A binder for this site on a bacterial putative pterin-4-alpha-carbinolamine dehydratase faced a mixed chemical problem. Its strands, loops and helices set greasy side chains among charges and exposed backbone. Covering the former is favorable, but stripping water from the latter costs energy unless the binder supplies new partners.

The target sequence was: MEKLNQQEIQAKMTELDPSWIIFGKFLHRELLFKNFVEAFSFITAVALLAEKANHHPNWNNAYNKVVIALSTHDADGITTKDFDLAKAIDKTALKYV

The starting design, a 120-residue nanobody, was: EVQLVESGGGLVQAGGSLRLSCAASGFTSRILATTWYRQAPGKEREWVAAINSEGYTAYADSVKGRFTISRDNSKNTVYLQMNSLKPEDTAVYYCNVRVRYRRLTTIQYWGQGTQVTVSS

This is the structural model for those sequences.
Amino acid sequence: MEKLNQQEIQAKMTELDPSWIIFGKFLHRELLFKNFVEAFSFITAVALLAEKANHHPNWNNAYNKVVIALSTHDADGITTKDFDLAKAIDKTALKYV
Amino acid sequence: EVQLVESGGGLVQAGGSLRLSCAASGFTSRILATTWYRQAPGKEREWVAAINSEGYTAYADSVKGRFTISRDNSKNTVYLQMNSLKPEDTAVYYCNVRVRYRRLTTIQYWGQGTQVTVSS
């Protein structure tokens, strides 16, 4: 899987929630939930999607805050796998509005 | 009223240095990240460097080791120190700021840009 160039990344960013940013070799998004239960429920849902896709995020959680960073280690950059997971994350996040 | 003002651009010879500033005013929400982009004539805009609210920085490969992004919170200003400039660095440089709008959403603000021209 080849890493995307900046032009390809910029074009695909328009398909994602505006909260995603390019941060070095990562797509990065910070989410705030109503409470820990909703944050952990969201994390659990995303974890199952990530396992199904065989592509896993770098992330952390503190109480109601979840920080997600997506990258493809073997490509040393951002690939279509990162964007596919980001789209699934966006869809999952809509359930918690 | 929210404003972003870039400054510090100009004409410089190859090998020279410039320091760009992005001064932010009127923001009432927390700034999550500030990013410098650039756009050369006839090319698409590309990101150059970013700094987040925690102070972590990231750089495009083309500028790593030559450019340094930094922040002065007392002045609400982000700087881009550009050293060892090359003609390929010639572009309009834009400051982009992301702020939290709602729990799950952000808003982006763009400056008007500052011209950097590197002569050979």

All structures and outcomes here were computed, so they are plausible predictions that no experiment has checked. Numbering runs sequentially along each chain and follows no antibody scheme. Each candidate was made from, and compared with, the best design so far.

Following R103W, the nanobody was predicted to bind more weakly. In CDR3, R103 had lain against target L32, F33 and K34, with a backbone hydrogen bond to L32. The tryptophan version could not be placed reliably, but a rigid ring may have been unable to follow the surface as arginine's flexible chain did.

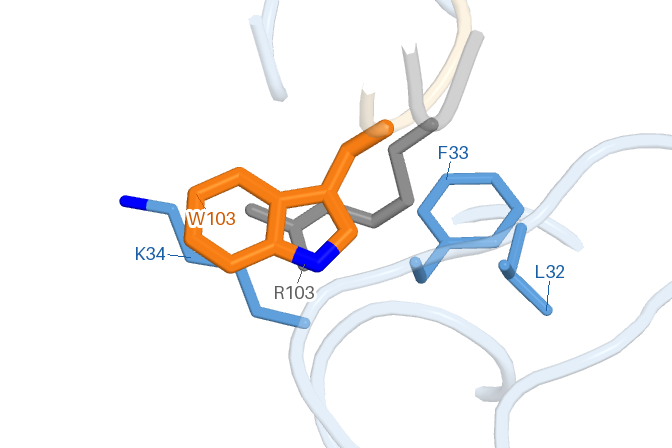
R103W beside target L32, F33 and K34, with the old side chain gray, the new one orange and target residues blue. These views use one predicted model apiece and draw its polar contacts as dashes; the discussion ignores those that don't recur across predictions.

L104N was likely a setback. This CDR3 leucine had nestled among target L31, F33, Y96 and V97 while its backbone hydrogen-bonded to R29. No dependable arrangement emerged with asparagine, which is similar in size but whose amide would probably find few partners in so hydrophobic a patch.

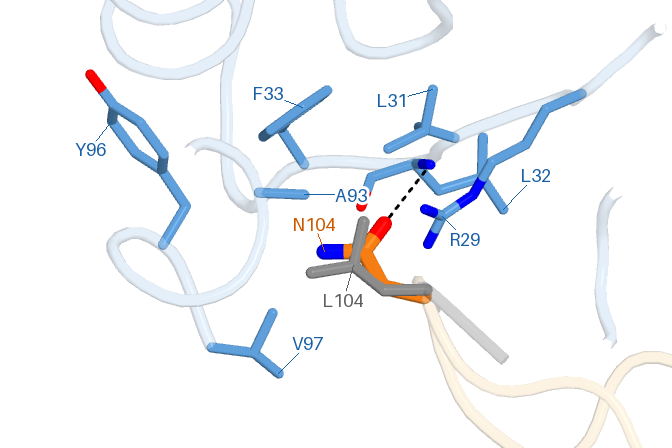
L104N among target R29, L31, F33, Y96 and V97.

The binder bearing R100K was expected to stick far worse than the starting design. R100, also in CDR3, had formed a salt bridge with target E30 and rested on target L32. Lysine kept the charge yet left the binding geometry uncertain, suggesting that arginine's reach or its flat, hydrogen-bonding tip mattered.

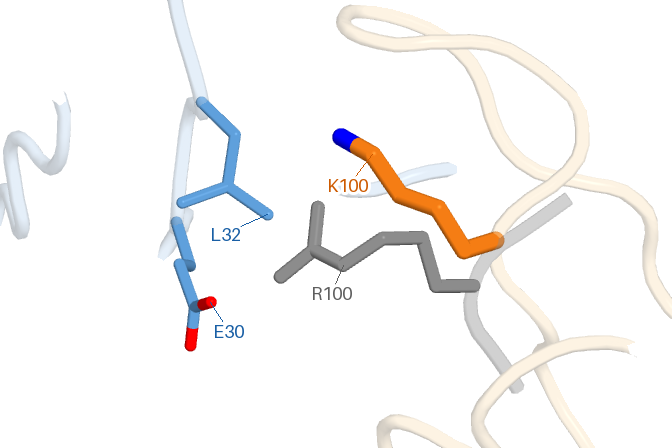
R100K near target E30 and L32.

The computed binding call for A50G was essentially no change. Removing this CDR2 methyl group left only a glancing contact with target F23, while binder R100 drew against target E30 and hydrogen-bonded to its backbone. The loss and gain may have offset each other. Alanine stayed.

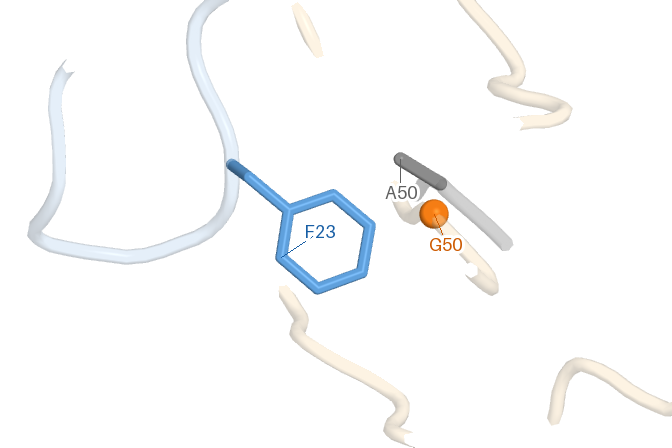
A50G next to target F23.

On this prediction, T106I would make binding little different. In CDR3, T106 had touched target S19 and hydrogen-bonded with it and with the P18 backbone. Isoleucine kept only the touch, and binder L104 lost its bond to target R29. Those bonds seemed dispensable, though the edit was not kept.

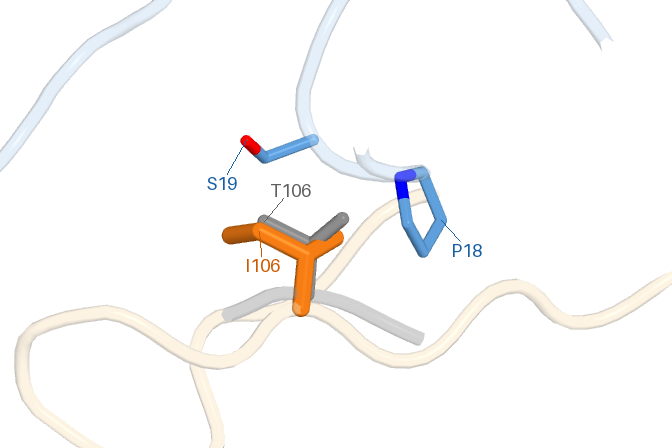
T106I beside target P18 and S19.

Upon A58N, the complex was predicted to form far less readily. The small CDR2 alanine had sat against target F23, whereas asparagine yielded no trustworthy placement. Its extra bulk, its polarity or both may have suited the space beside that ring poorly.

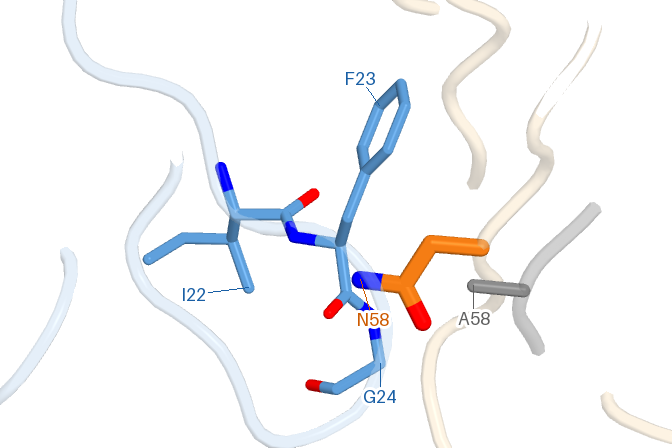
A58N with target I22, F23 and G24.

Following L32I, the nanobody was predicted to bind more strongly. The binder's own residue 32, in CDR1, only grazed target E30 as either leucine or isoleucine, so the contacts did not explain the gain. Branching nearer the backbone may have influenced the loop's shape. This became the best design so far.

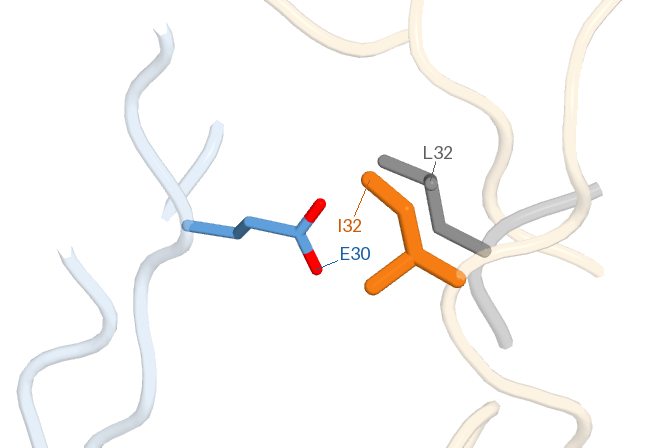
The binder's L32I edit near target E30.

T106W was likely a major setback. Threonine had leaned on target S19 and hydrogen-bonded to it through the binder backbone, but with tryptophan the complex had no reliable structure. Since isoleucine had been tolerated, the large ring seemed a likelier culprit than the missing hydroxyl.

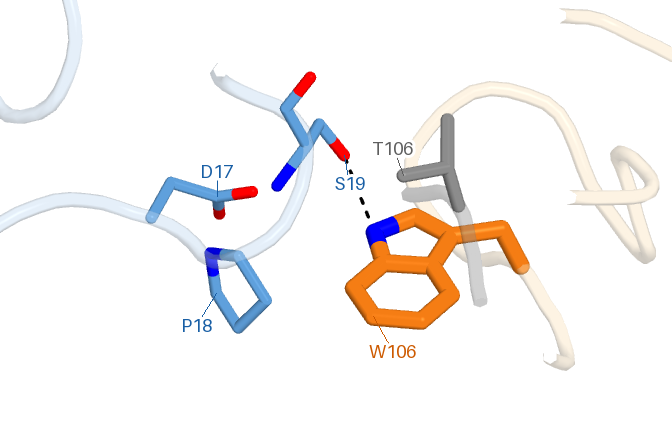
T106W alongside target D17, P18 and S19.

The binder bearing L104G was expected to stick far worse than the best design so far. Glycine removed the side chain that had met target L31, F33, Y96 and V97, and the candidate could not be positioned with confidence. It probably left that patch uncovered and may also have loosened CDR3.

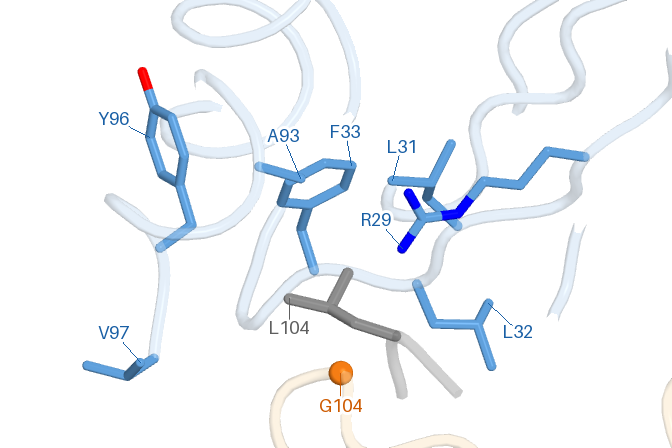
L104G amid target L31, F33, Y96 and V97.

For I51V, the computed binding call was no real change. Both side chains at this CDR2 position merely brushed target F23, so trimming a carbon presumably cost little. Binder R103 no longer lay close to the like-charged target K34, without evident benefit. Isoleucine was retained.

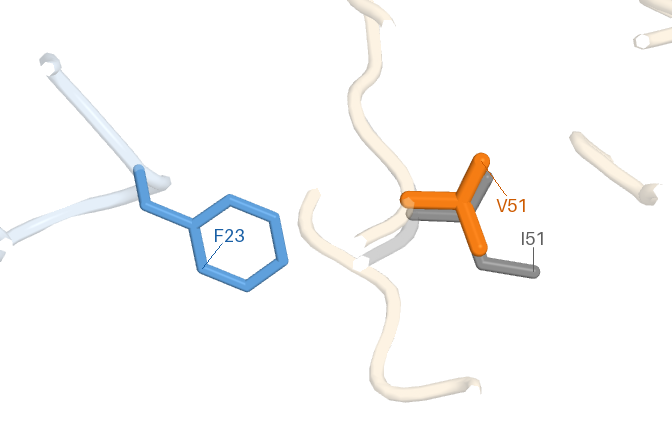
I51V near target F23.

On this prediction, L104V would make binding weaker. Valine kept the backbone bond to target R29 and contact with L31, F33 and V97, but no longer reached Y96. Binder R103 shifted as well, giving up its packing against target L32 and its closeness to K34 for a salt bridge with E38 and a hydrogen bond to the Y96 backbone. Binder I32 also settled against target E30. These additions apparently could not make up for leucine's fuller fit.

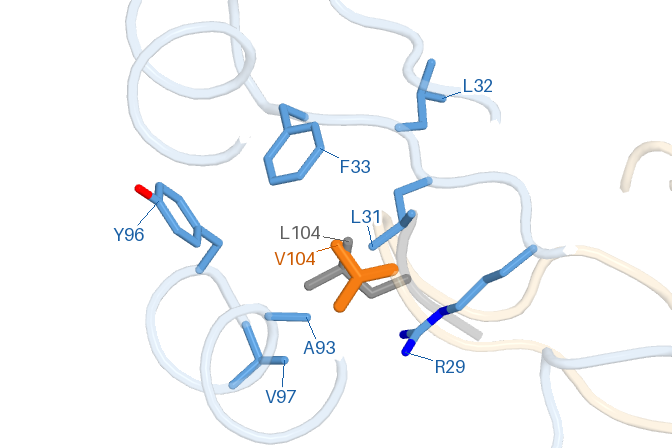
L104V surrounded by target R29, L31, F33, Y96 and V97.

Upon A58F, the modelled complex formed less readily. Where alanine had met only target F23, phenylalanine also reached G24 and F26. Meanwhile binder Y56 lost contact with F23 and framework W47 gained it. The added ring may have disturbed its neighbors' fit, a reminder that touching more surface need not help.

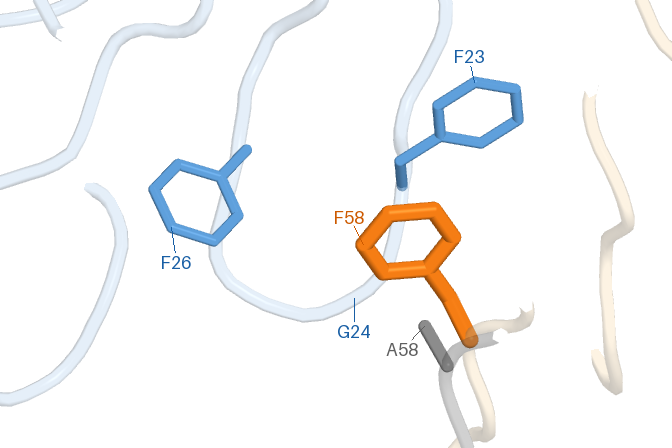
A58F against target F23, G24 and F26.

Following A58M, predicted binding was far weaker. Alanine's contact with target F23 gave way to an unresolved arrangement. With polar, aromatic and flexible replacements all faring worse, limited room was the simplest inference.

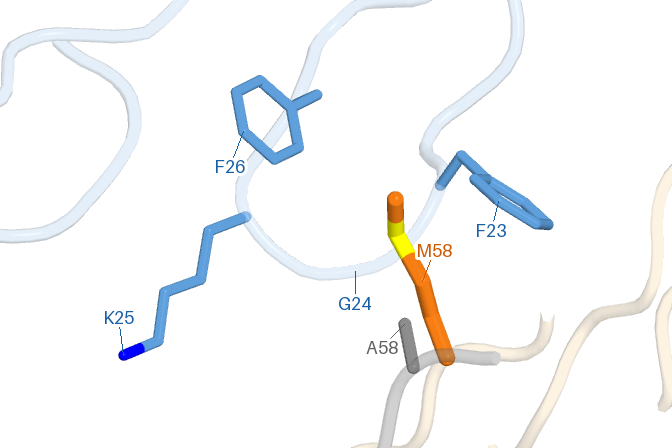
A58M beside target F23, G24, K25 and F26.

R103I was likely a severe setback. Arginine had stretched along target L32, F33 and K34, despite the nearby positive charge of K34. Isoleucine removed that potential repulsion but gave no credible placement. Taken with the tryptophan result, this suggested a need for a long, flexible chain with a water-friendly end.

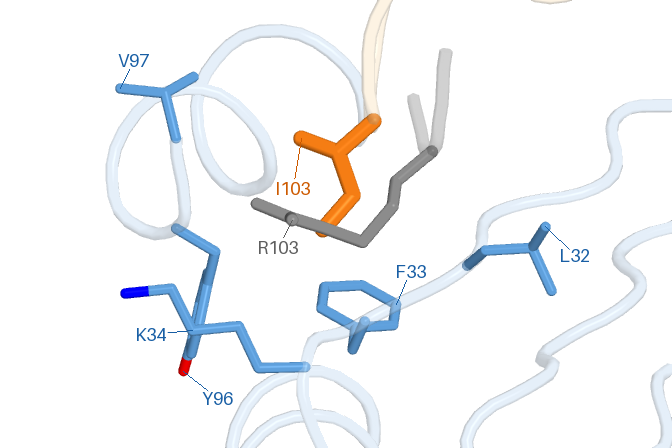
R103I with target L32, F33, K34, Y96 and V97.

The binder bearing Y56E was expected to stick better than the best design so far. In CDR2, glutamate lay against target F23 as tyrosine had, with no salt bridge of its own. Binder W47 traded its packing against target Q6 for contact with F23 and a hydrogen bond to the I22 backbone. Binder R98 regained a bond to the target W20 backbone, and R103 no longer sat near the charge of target K34. The benefit may therefore have come from a resettling of the interface. Y56E was carried forward with L32I.

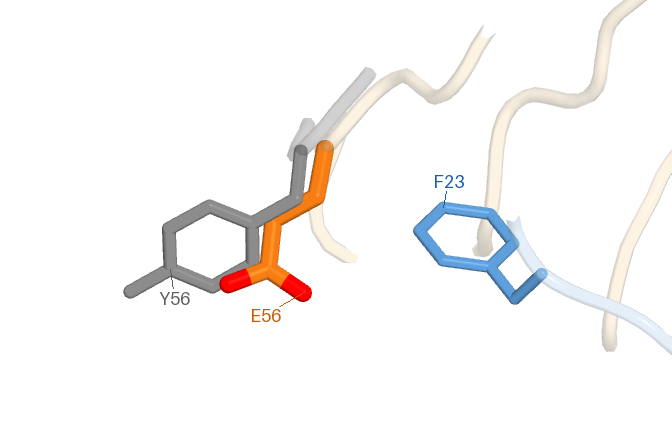
Y56E next to target F23.

The computed binding call for T105S was about even. Threonine and serine alike only skimmed target S19, so this CDR3 methyl group seemed unimportant. Binder R98 lost its bond to target W20 and R103 again neared target K34, with little apparent effect. The edit was set aside.

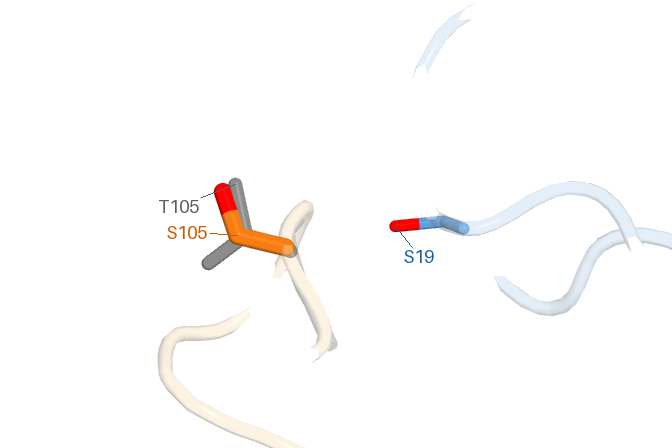
T105S near target S19.

On this prediction, T106M would make binding far weaker. Methionine preserved the contact and backbone bond with target S19 but lost threonine's side-chain hydrogen bond to it, and framework E44 parted from target Q7. Isoleucine had also lacked a hydroxyl without harm, so the position more plausibly favored a compact side chain branched at its first carbon.

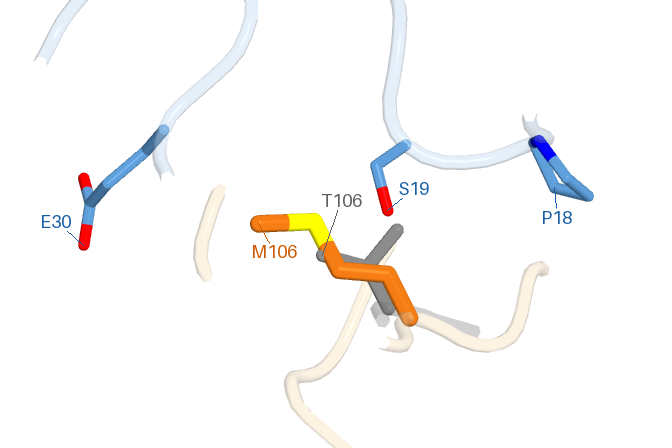
T106M with target P18, S19 and E30.

Upon I32T, the complex was predicted to form far more readily. Like isoleucine, threonine hardly met target E30. Nearby, however, binder A33 came to rest on target I21, and binder N52 both touched and hydrogen-bonded to target H28, although R103 lost its backbone bond to target L32. A smaller, more polar residue may have let CDR1 and CDR2 sit closer to the target's strands. Threonine replaced isoleucine in the best design so far.

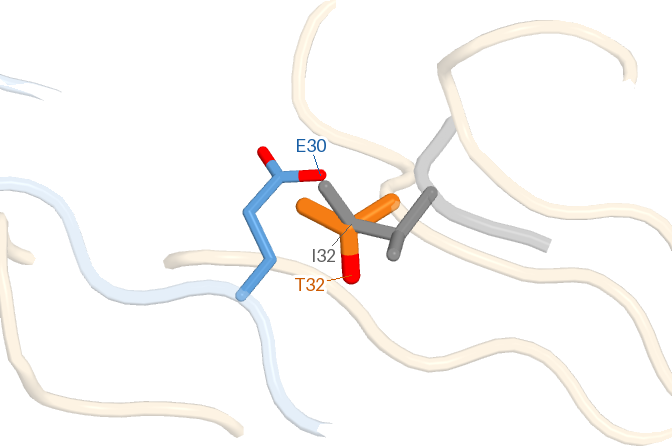
The binder's I32T edit beside target E30.

Following A58L, the nanobody was predicted to bind far more weakly. Alanine had still been tucked against target F23, and leucine produced no convincing bound structure. That again fitted a space too tight for a larger side chain, and alanine remained.

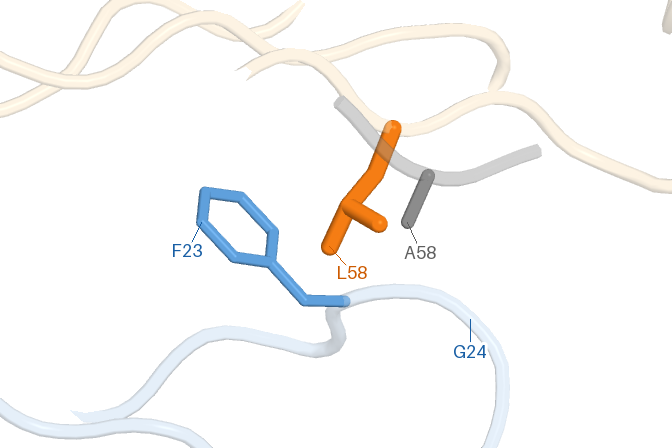
A58L near target F23 and G24.

The best design overall carried L32T+Y56E relative to the start, with position 32 reached by way of isoleucine. It was predicted to bind far better than the starting design, and its interface was modelled with confidence.

Its sequence was: EVQLVESGGGLVQAGGSLRLSCAASGFTSRITATTWYRQAPGKEREWVAAINSEGETAYADSVKGRFTISRDNSKNTVYLQMNSLKPEDTAVYYCNVRVRYRRLTTIQYWGQGTQVTVSS

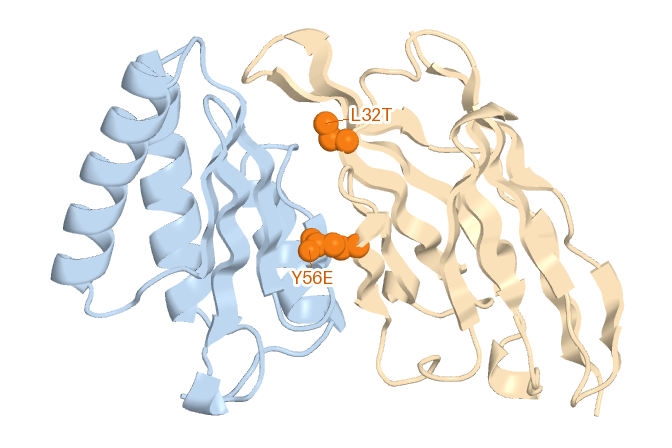
The whole final complex, with the target pale blue, the binder pale orange and the side chains changed by L32T+Y56E as orange spheres.

The predictions favored a binder that covered both the area around target F23 and the hydrophobic patch at target L31, Y96 and V97. Binder W47, A50, N52, E56 and A58 surrounded F23, with alanine preferred at 58 and glutamate preferred over tyrosine at 56. The hydrophobic patch was best served by leucine at binder 104. Arginine was favored at 100, for its salt bridge to target E30, and at 103, where it lay along target L32 to K34. Position 106 suited compact, branched threonine or isoleucine beside target S19. Binder R98 hydrogen-bonded to the backbone of the same loop but, like W47 and N52, was never varied. At binder 32, small, polar threonine did best despite scarcely meeting the target.

The predictions argued against enlarging 58, shortening 104 or making it polar, using lysine at 100, putting tryptophan or isoleucine at 103, and placing long or bulky side chains at 106. Small trims at 50, 51 and 105 were tolerated but offered no expected gain.